The surface that this nanobody covered was made largely of loops, bordered by stretches of helix and strand, on a flavodoxin-like domain-containing protein from Bacillota. It mixed hydrophobic side chains with charged ones and exposed backbone. Every structure and every effect on binding described here was computed, and none was measured.

Target sequence: MQIFYFTRTGHCENVAHEIAQSYNKTAHKIDDGKDWGGKINFVKAGAAAAKREVLPVTHDSIQNDDIIVVFPIWAGTLPPAIRGFLQNISANNIIAVTLSGTSSLKAAEKELFSKVYEVKGKPMVAPKEVLLK

Starting nanobody: QVQLVESGGGLVQAGGSLRLSCAASGFKFSTNNMYWYRQAPGKEREWVAAITRRSGTARYADSVKGRFTISRDNAKNTVYLQMNSLKPEDTAVYYCNVLAVDSSGILRRYWGQGTQVTVSA

Co-folded model of the target and the binder:
């Protein structure tokens, strides 16, 4: 199991660390080289996601393993960094954990993953289903 | 337009074997990873196996490891699932699918119609 995350505000990082800890693993950052902090960049983030933009990303090497990816929902869809990350997979089984206030992924986007677990509202903690049993 | 056509399903006794085939067209088969999923009655669709593009490195769900083998023939644009030591819990509709980028640069998952596998006790 490898755990990857993309985060703007740290919530997805915290959830990813919780999941990784249950597997005695580290969480791996997906980095798009952008600063999405602040109010103006928040609006730009939503616009980029709504346009279905794809950004190239850097991350640690994807192993021949199952993957959990933790990310926020932006404008009702995937962040551009996640669209970029998914183009780098190598036939991995990919499970999504999404964080939002109330938003869900649409059906077409859910089909990109073998399973989607949605964390809505607070507290933003890892779903029990993705923790090592 | 992506087309995926599964075949080889049927009725088999527990402990038996089946070989599923998936004929693919409408995309560059050899440069795309291929997948098998299944859906049992009243359950969500679940991942079963995957094989990487080109040389074909395989991955399996824990429930089928050691019993199922995924393979590909790039010359025939076909992916296979050899299912051995079948159990009643393997009863499902089996789907092949591909995760591919469309002409607009957007990643999509494309599904076949499925083939029924029924394993009797």
């Amino acid at each position: 199991m490898q755990i990857f995350y993309f985060t703007r505000t740290g919530h997805c990082e915290n959830v990813a660390h919780e999941i990784a800890q249950s597997y005695n693993k580290t969480a791996h950052k997906i980095d798009d080289g952008k600063d999405w902090g602040g109010k103006i960049n928040f609006v730009k983030a939503g616009a980029a996601a709504a346009k279905r933009e794809v950004l190239p990303v850097t991350h640690d090497s994807i192993q021949n393993d199952d993957i959990i990816v933790v990310f926020p929902i932006w404008a009702g869809t995937l962040p551009p960094a996640i669209r970029g990350f998914l183009q780098n997979i190598s036939a991995n089984n990919i499970i999504a954990v999404t964080l939002s206030g109330t938003s869900s992924l649409k059906a077409a986007e859910k089909e990109l993953f073998s399973k989607v677990y949605e964390v809505k509202g607070k507290p933003m903690v890892a779903p029990k289903e993705v923790l090592l049993k | 337009q992506v087309q995926l056509v599964e075949s080889g399903g049927g009725l088999v006794q527990a402990g038996g074997s089946l070989r599923l085939s998936c004929a693919a067209s409408g995309f560059k088969f050899s440069t795309n990873n291929m997948y098998w999923y299944r859906q049992a009655p009243g359950k969500e669709r679940e991942w079963v196996a995957a094989i990487t593009r080109r040389s074909g490195t395989a991955r399996y769900a824990d429930s089928v490891k050691g019993r199922f083998t995924i393979s590909r023939d790039n010359a025939k644009n076909t992916v296979y699932l050899q299912m051995n030591s079948l159990k009643p819990e393997d009863t499902a509709v089996y789907y092949c699918n591909v995760l591919a980028v469309d002409s607009s640069g957007i990643l999509r998952r494309y599904w076949g119609q499925g083939t029924q596998v029924t394993v009797s006790a």

Residues are numbered sequentially along each chain, with no antibody numbering scheme. The starting nanobody served as the current lead until a candidate surpassed it.

The first candidate put methionine in place of Leu107, a CDR3 residue resting against the target's Leu86 and Leu112. The prediction was reduced binding. Methionine kept both partners and also reached Gln87, but its flexible chain may have suited this hydrophobic spot less well than branched leucine.

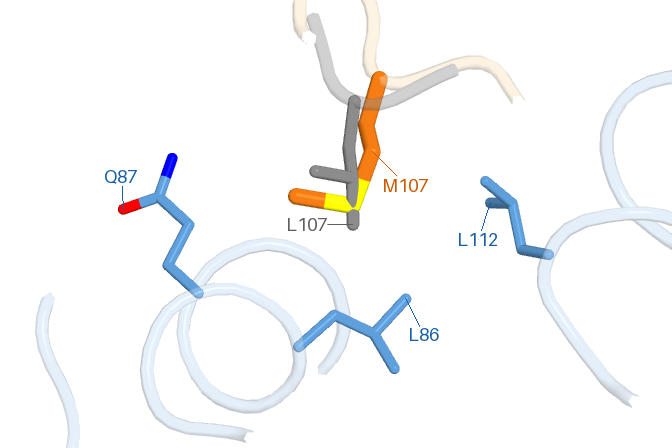
Methionine in place of Leu107 near Leu86, Gln87 and Leu112, with the old side chain gray, the new one orange and target residues blue. These views use one predicted model apiece and draw its polar contacts as dashes; the text counts only contacts that most of the models share.

Next came histidine in place of Arg59 in CDR2. The arginine lay along the target's Asn64 and Asp65, hydrogen-bonded to the Asn64 backbone and formed a salt bridge with Asp66. This substitution was expected to weaken binding greatly. No reliable bound arrangement emerged, plausibly because histidine, shorter and mostly neutral, could not serve this acidic stretch.

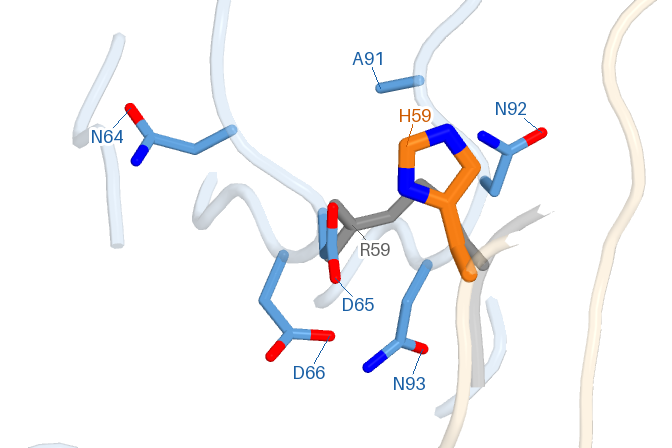
Histidine in place of Arg59, with the target's Asn64, Asp65 and Asp66.

Another candidate combined tryptophan in place of Tyr35, which touched the target's Ala91 from CDR1, with valine in place of Ala58, a CDR2 residue without a stable target contact. The variant was predicted to lose much affinity. Its placement on the target was uncertain, and neither substitution could be blamed individually.

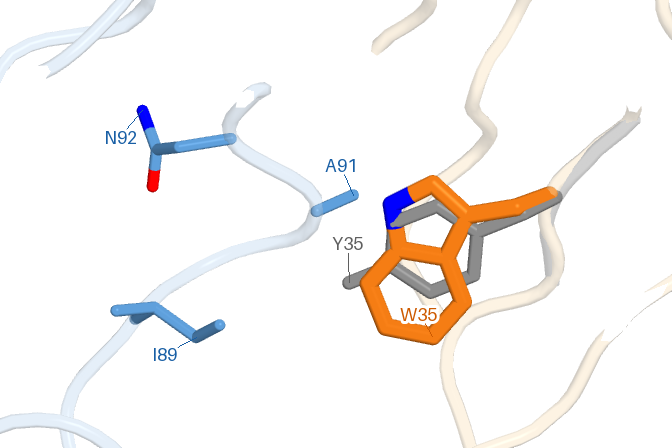
Tryptophan in place of Tyr35, overlaid on the earlier design's pose beside the target's Ile89, Ala91 and Asn92.

Glutamate in place of Thr52 was then paired with glycine in place of Ile106. The CDR2 threonine sat against the target's Ala91, and the CDR3 isoleucine against the target's Arg52. The computed verdict was sharply reduced binding. The complex could not be modelled convincingly; a charge beside alanine or the loss of isoleucine's bulk might each have contributed.

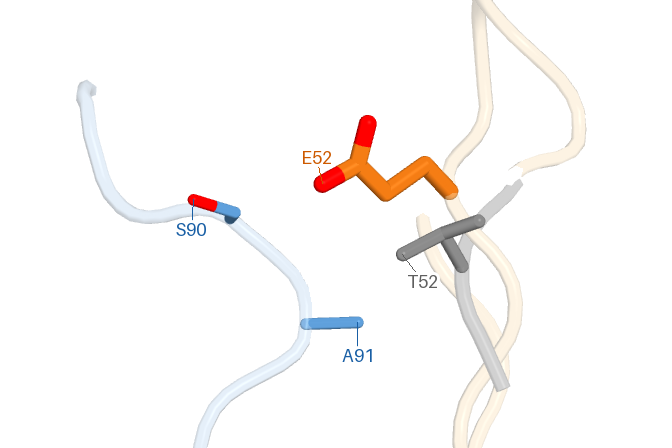
Glutamate in place of Thr52, with the target's Ser90 and Ala91.

Arginine in place of Tyr35 came with threonine in place of Leu99 in CDR3, altering the residues that met the target's Ala91 and Leu112, respectively. The pair was expected to weaken binding severely. No dependable pose was found. Both substitutions brought more polar groups to nonpolar partners, a possible cost that could not be divided between them.

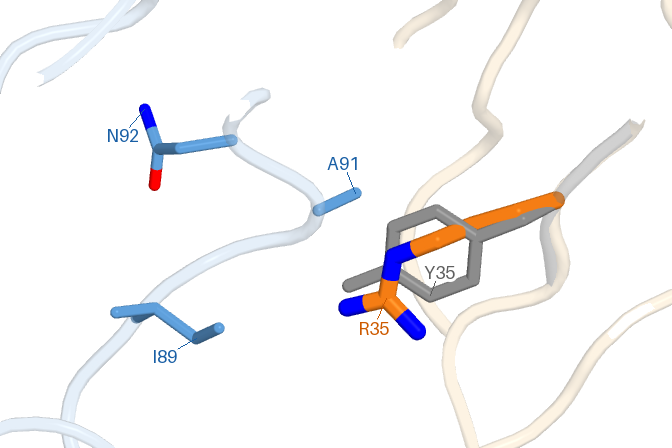
Arginine in place of Tyr35, overlaid on the earlier design's pose near the target's Ile89, Ala91 and Asn92.

Leucine in place of Tyr35 changed the contact with the target's Ala91 on its own. This variant was predicted to lose affinity. Leucine still met Ala91, and the binder's Asn33 and Tyr37 gained hydrogen bonds to Ser90 and Ser114, respectively. However, the binder's Leu99 moved from Leu112 to Ser90, suggesting that the smaller side chain let the interface shift unfavorably.

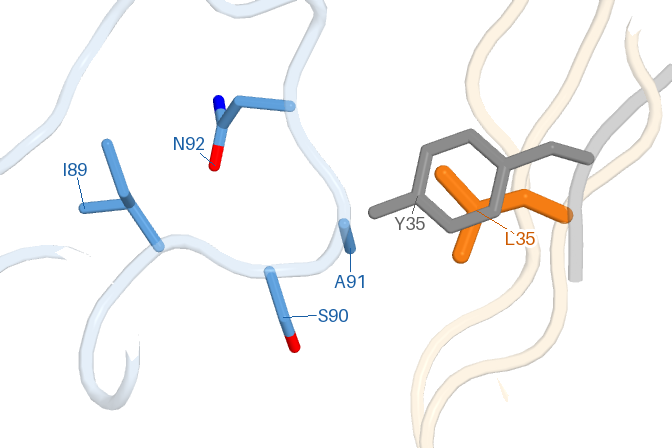
Leucine in place of Tyr35, with the target's Ile89, Ser90, Ala91 and Asn92.

The following candidate had isoleucine in place of Leu99, the partner of the target's Leu112. The prediction was much poorer binding. The nanobody had no well-defined position on the target. Since the two side chains are similarly hydrophobic, shape probably mattered, at least in this version of the interface.

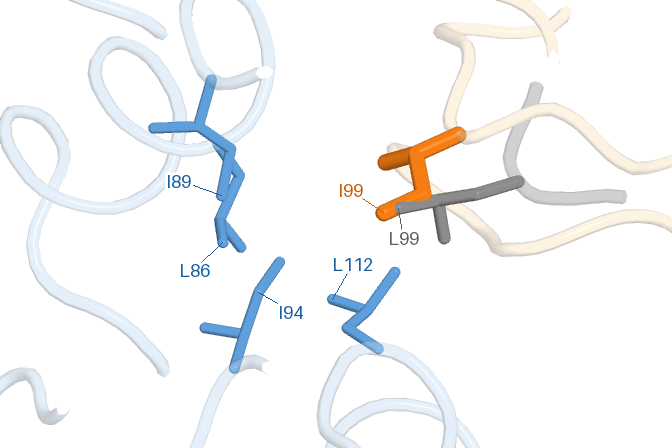
Isoleucine in place of Leu99, with the target's Leu86, Ile89, Ile94 and Leu112.

Valine in place of Ile51 trimmed a CDR2 residue that only grazed the target's Ala91. It was expected to weaken binding. Valine grazed Ala91 too, and the binder's Asn33 and Tyr35 gained hydrogen bonds to the Ser90 backbone, so the contacts did not explain the decline.

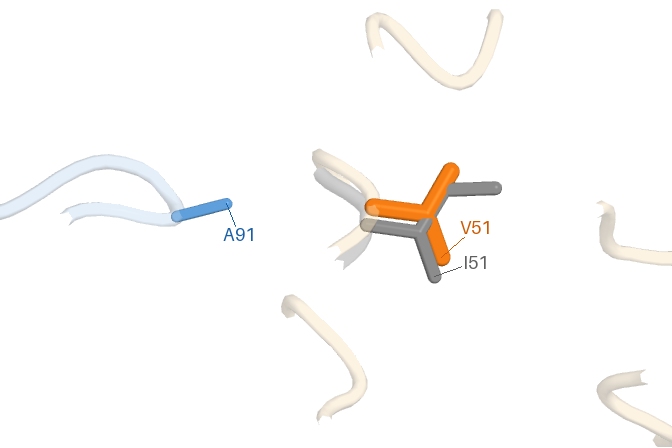
Valine in place of Ile51, with the target's Ala91.

Isoleucine in place of Arg109 altered a CDR3 residue that lay against the target's Glu111 and hydrogen-bonded to the backbone of Glu111 and Leu112. The variant was predicted to lose a great deal of affinity. No trustworthy complex resulted, consistent with an isoleucine side chain being unable to donate hydrogen bonds.

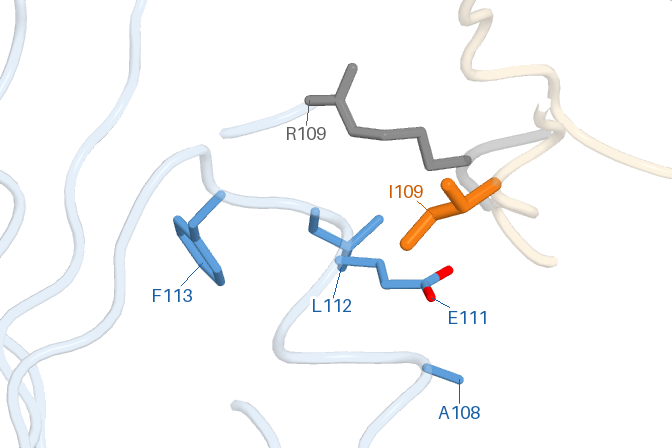
Isoleucine in place of Arg109, overlaid on the earlier design's pose near the target's Glu111, Leu112 and Phe113.

Lysine in place of Arg109 kept a positive charge at the same backbone contacts. The computed result was greatly reduced binding. The pose was again uncertain, which suggested that the site needed the reach and spread of hydrogen-bond donors in arginine's guanidinium group, beyond charge alone.

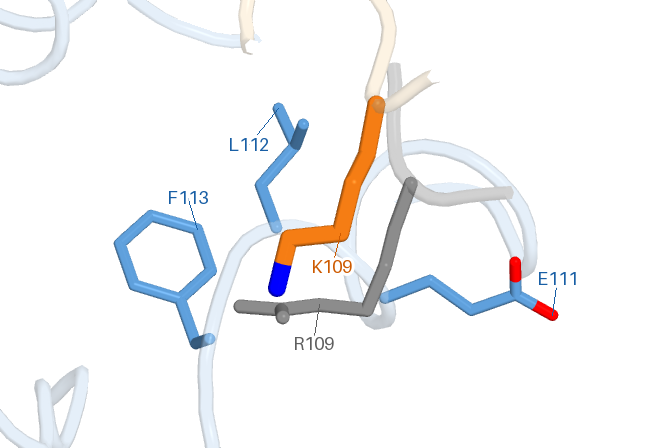
Lysine in place of Arg109, with the target's Glu111, Leu112 and Phe113.

Tryptophan in place of Tyr35, beside the target's Ala91, was next combined with isoleucine in place of Arg108, a CDR3 residue close to the target's similarly charged Arg52. The pair was expected to improve binding greatly, and this candidate became the current lead. Tryptophan lay against Ile89 and Ala91 and hydrogen-bonded to the Asn92 backbone. The new isoleucine just brushed Leu112, while the binder's Asn33 gained contact with Ser90. A broader ring and relief of charge repulsion could both have helped, but neither was tested alone. The same tryptophan had fared badly alongside valine at position 58, so its company evidently mattered.

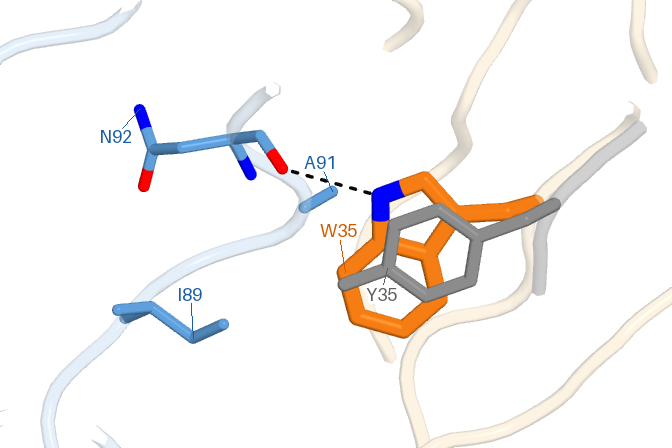
Tryptophan in place of Tyr35, with the target's Ile89, Ala91 and Asn92.

On that background, glycine in place of Ala50 removed a CDR2 methyl group that touched the target's Ala91. The variant was predicted to gain affinity and became the current lead, retaining both earlier substitutions. Glycine hardly reached Ala91, but the binder's Trp35 gained a hydrogen bond to that residue's backbone. The freed space may have let the ring settle more closely.

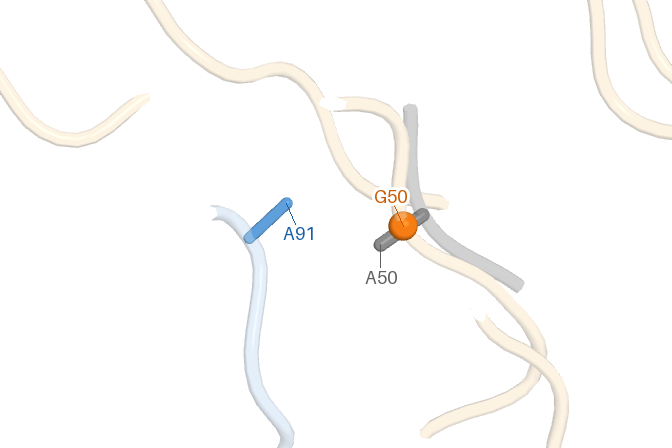
Glycine in place of Ala50, with the target's Ala91.

Tryptophan in place of Arg53 changed a CDR2 residue in marginal contact with the target's Ile89. The prediction was weaker binding than the current lead's. The ring found no lasting partner on the target, and the contacts offered little further explanation.

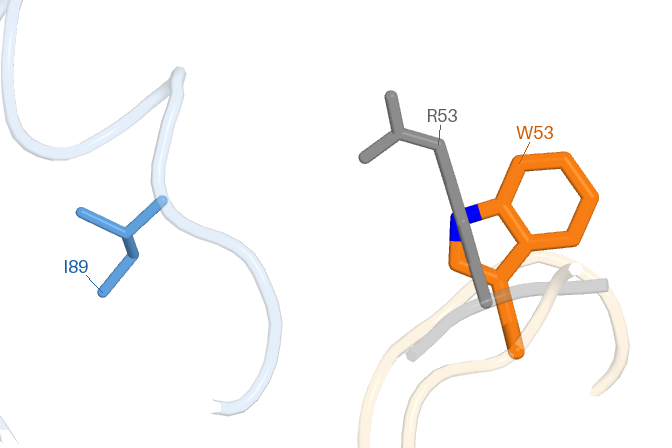
Tryptophan in place of Arg53, with the target's Ile89.

Serine in place of Gly50, which skimmed the target's Ala91, was joined by tyrosine in place of Leu99, which rested on Leu112. Together they were expected to weaken binding greatly. Each new side chain touched the same partner and hydrogen-bonded to its backbone, but the binder's Arg109 lost its bond to the Leu112 backbone. Tyrosine may have displaced arginine, although crowding by serine could also have contributed.

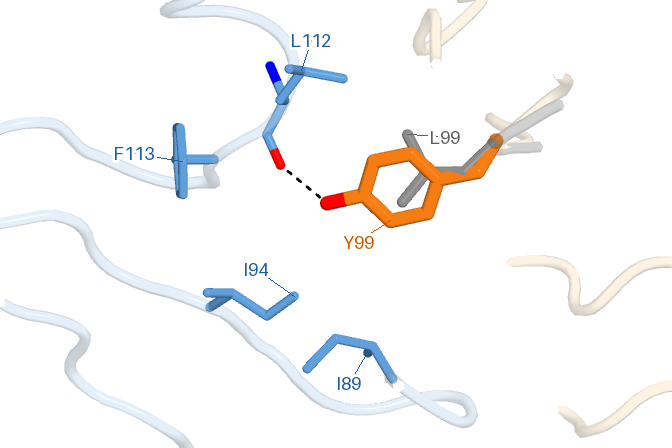
Tyrosine in place of Leu99, with the target's Ile89, Ile94, Leu112 and Phe113.

Tyrosine in place of Arg59 was tried with isoleucine in place of Leu99, the neighbor of the target's Leu112. In the current lead, this arginine touched the target's Asp65 and Asn92, formed a salt bridge with Asp65 and hydrogen-bonded to the backbone of Gln63 and Ser90. The variant was predicted to lose affinity. Tyrosine met Asn64, Ala91 and Asn92 and hydrogen-bonded to Ser90, but the salt bridge was gone. Isoleucine held on to Leu112 this time, while the binder's Asn33 lost contact with Ser90 and its Leu107 with Leu112. Either the missing charge or the altered packing could have been responsible.

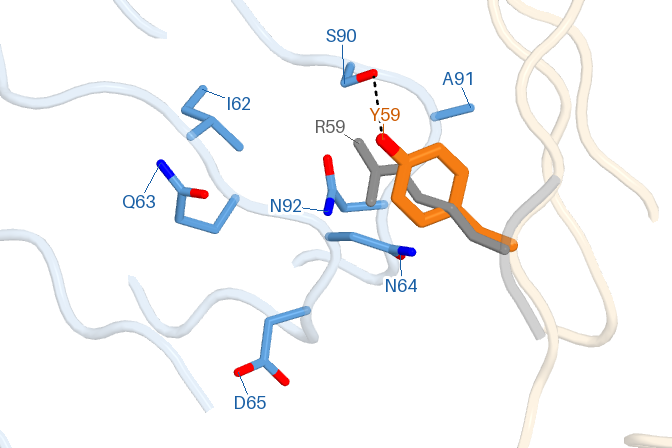
Tyrosine in place of Arg59, with the target's Gln63, Asn64, Asp65, Ser90, Ala91 and Asn92.

The best design therefore carried tryptophan in place of Tyr35, glycine in place of Ala50 and isoleucine in place of Arg108. It was predicted to bind far better than the starting nanobody, with a confidently modelled interface.

Final nanobody: QVQLVESGGGLVQAGGSLRLSCAASGFKFSTNNMWWYRQAPGKEREWVAGITRRSGTARYADSVKGRFTISRDNAKNTVYLQMNSLKPEDTAVYYCNVLAVDSSGILIRYWGQGTQVTVSA

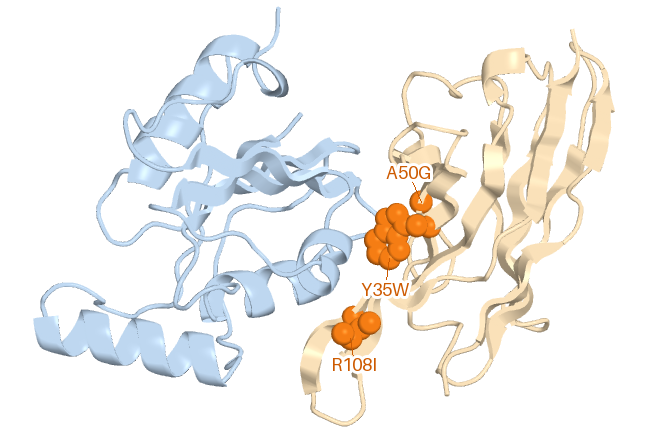
The final complex, with the target pale blue, the binder pale orange and the side chains that differ from the start as orange spheres.

Against this target, the predictions favored a broad aromatic hydrogen-bond donor at binder position 35 to cover the target's Ile89 to Asn92 loop, with glycine at 50 apparently leaving it room. They favored leucines at 99 and 107 against the target's Leu112, and arginines at 59 and 109, facing the acidic stretch around Asp65 and the backbone of Glu111 and Leu112, respectively. An uncharged residue at 108 accompanied the largest predicted gain, though only together with the tryptophan. Framework contacts, left unvaried, completed the interface, including salt bridges from the binder's Glu44 and Lys65 to the target's Lys115 and Asp65, respectively. The predictions argued against replacing the arginines at 59 and 109, reshaping those leucines even conservatively, or pursuing extra hydrogen bonds at the expense of established contacts.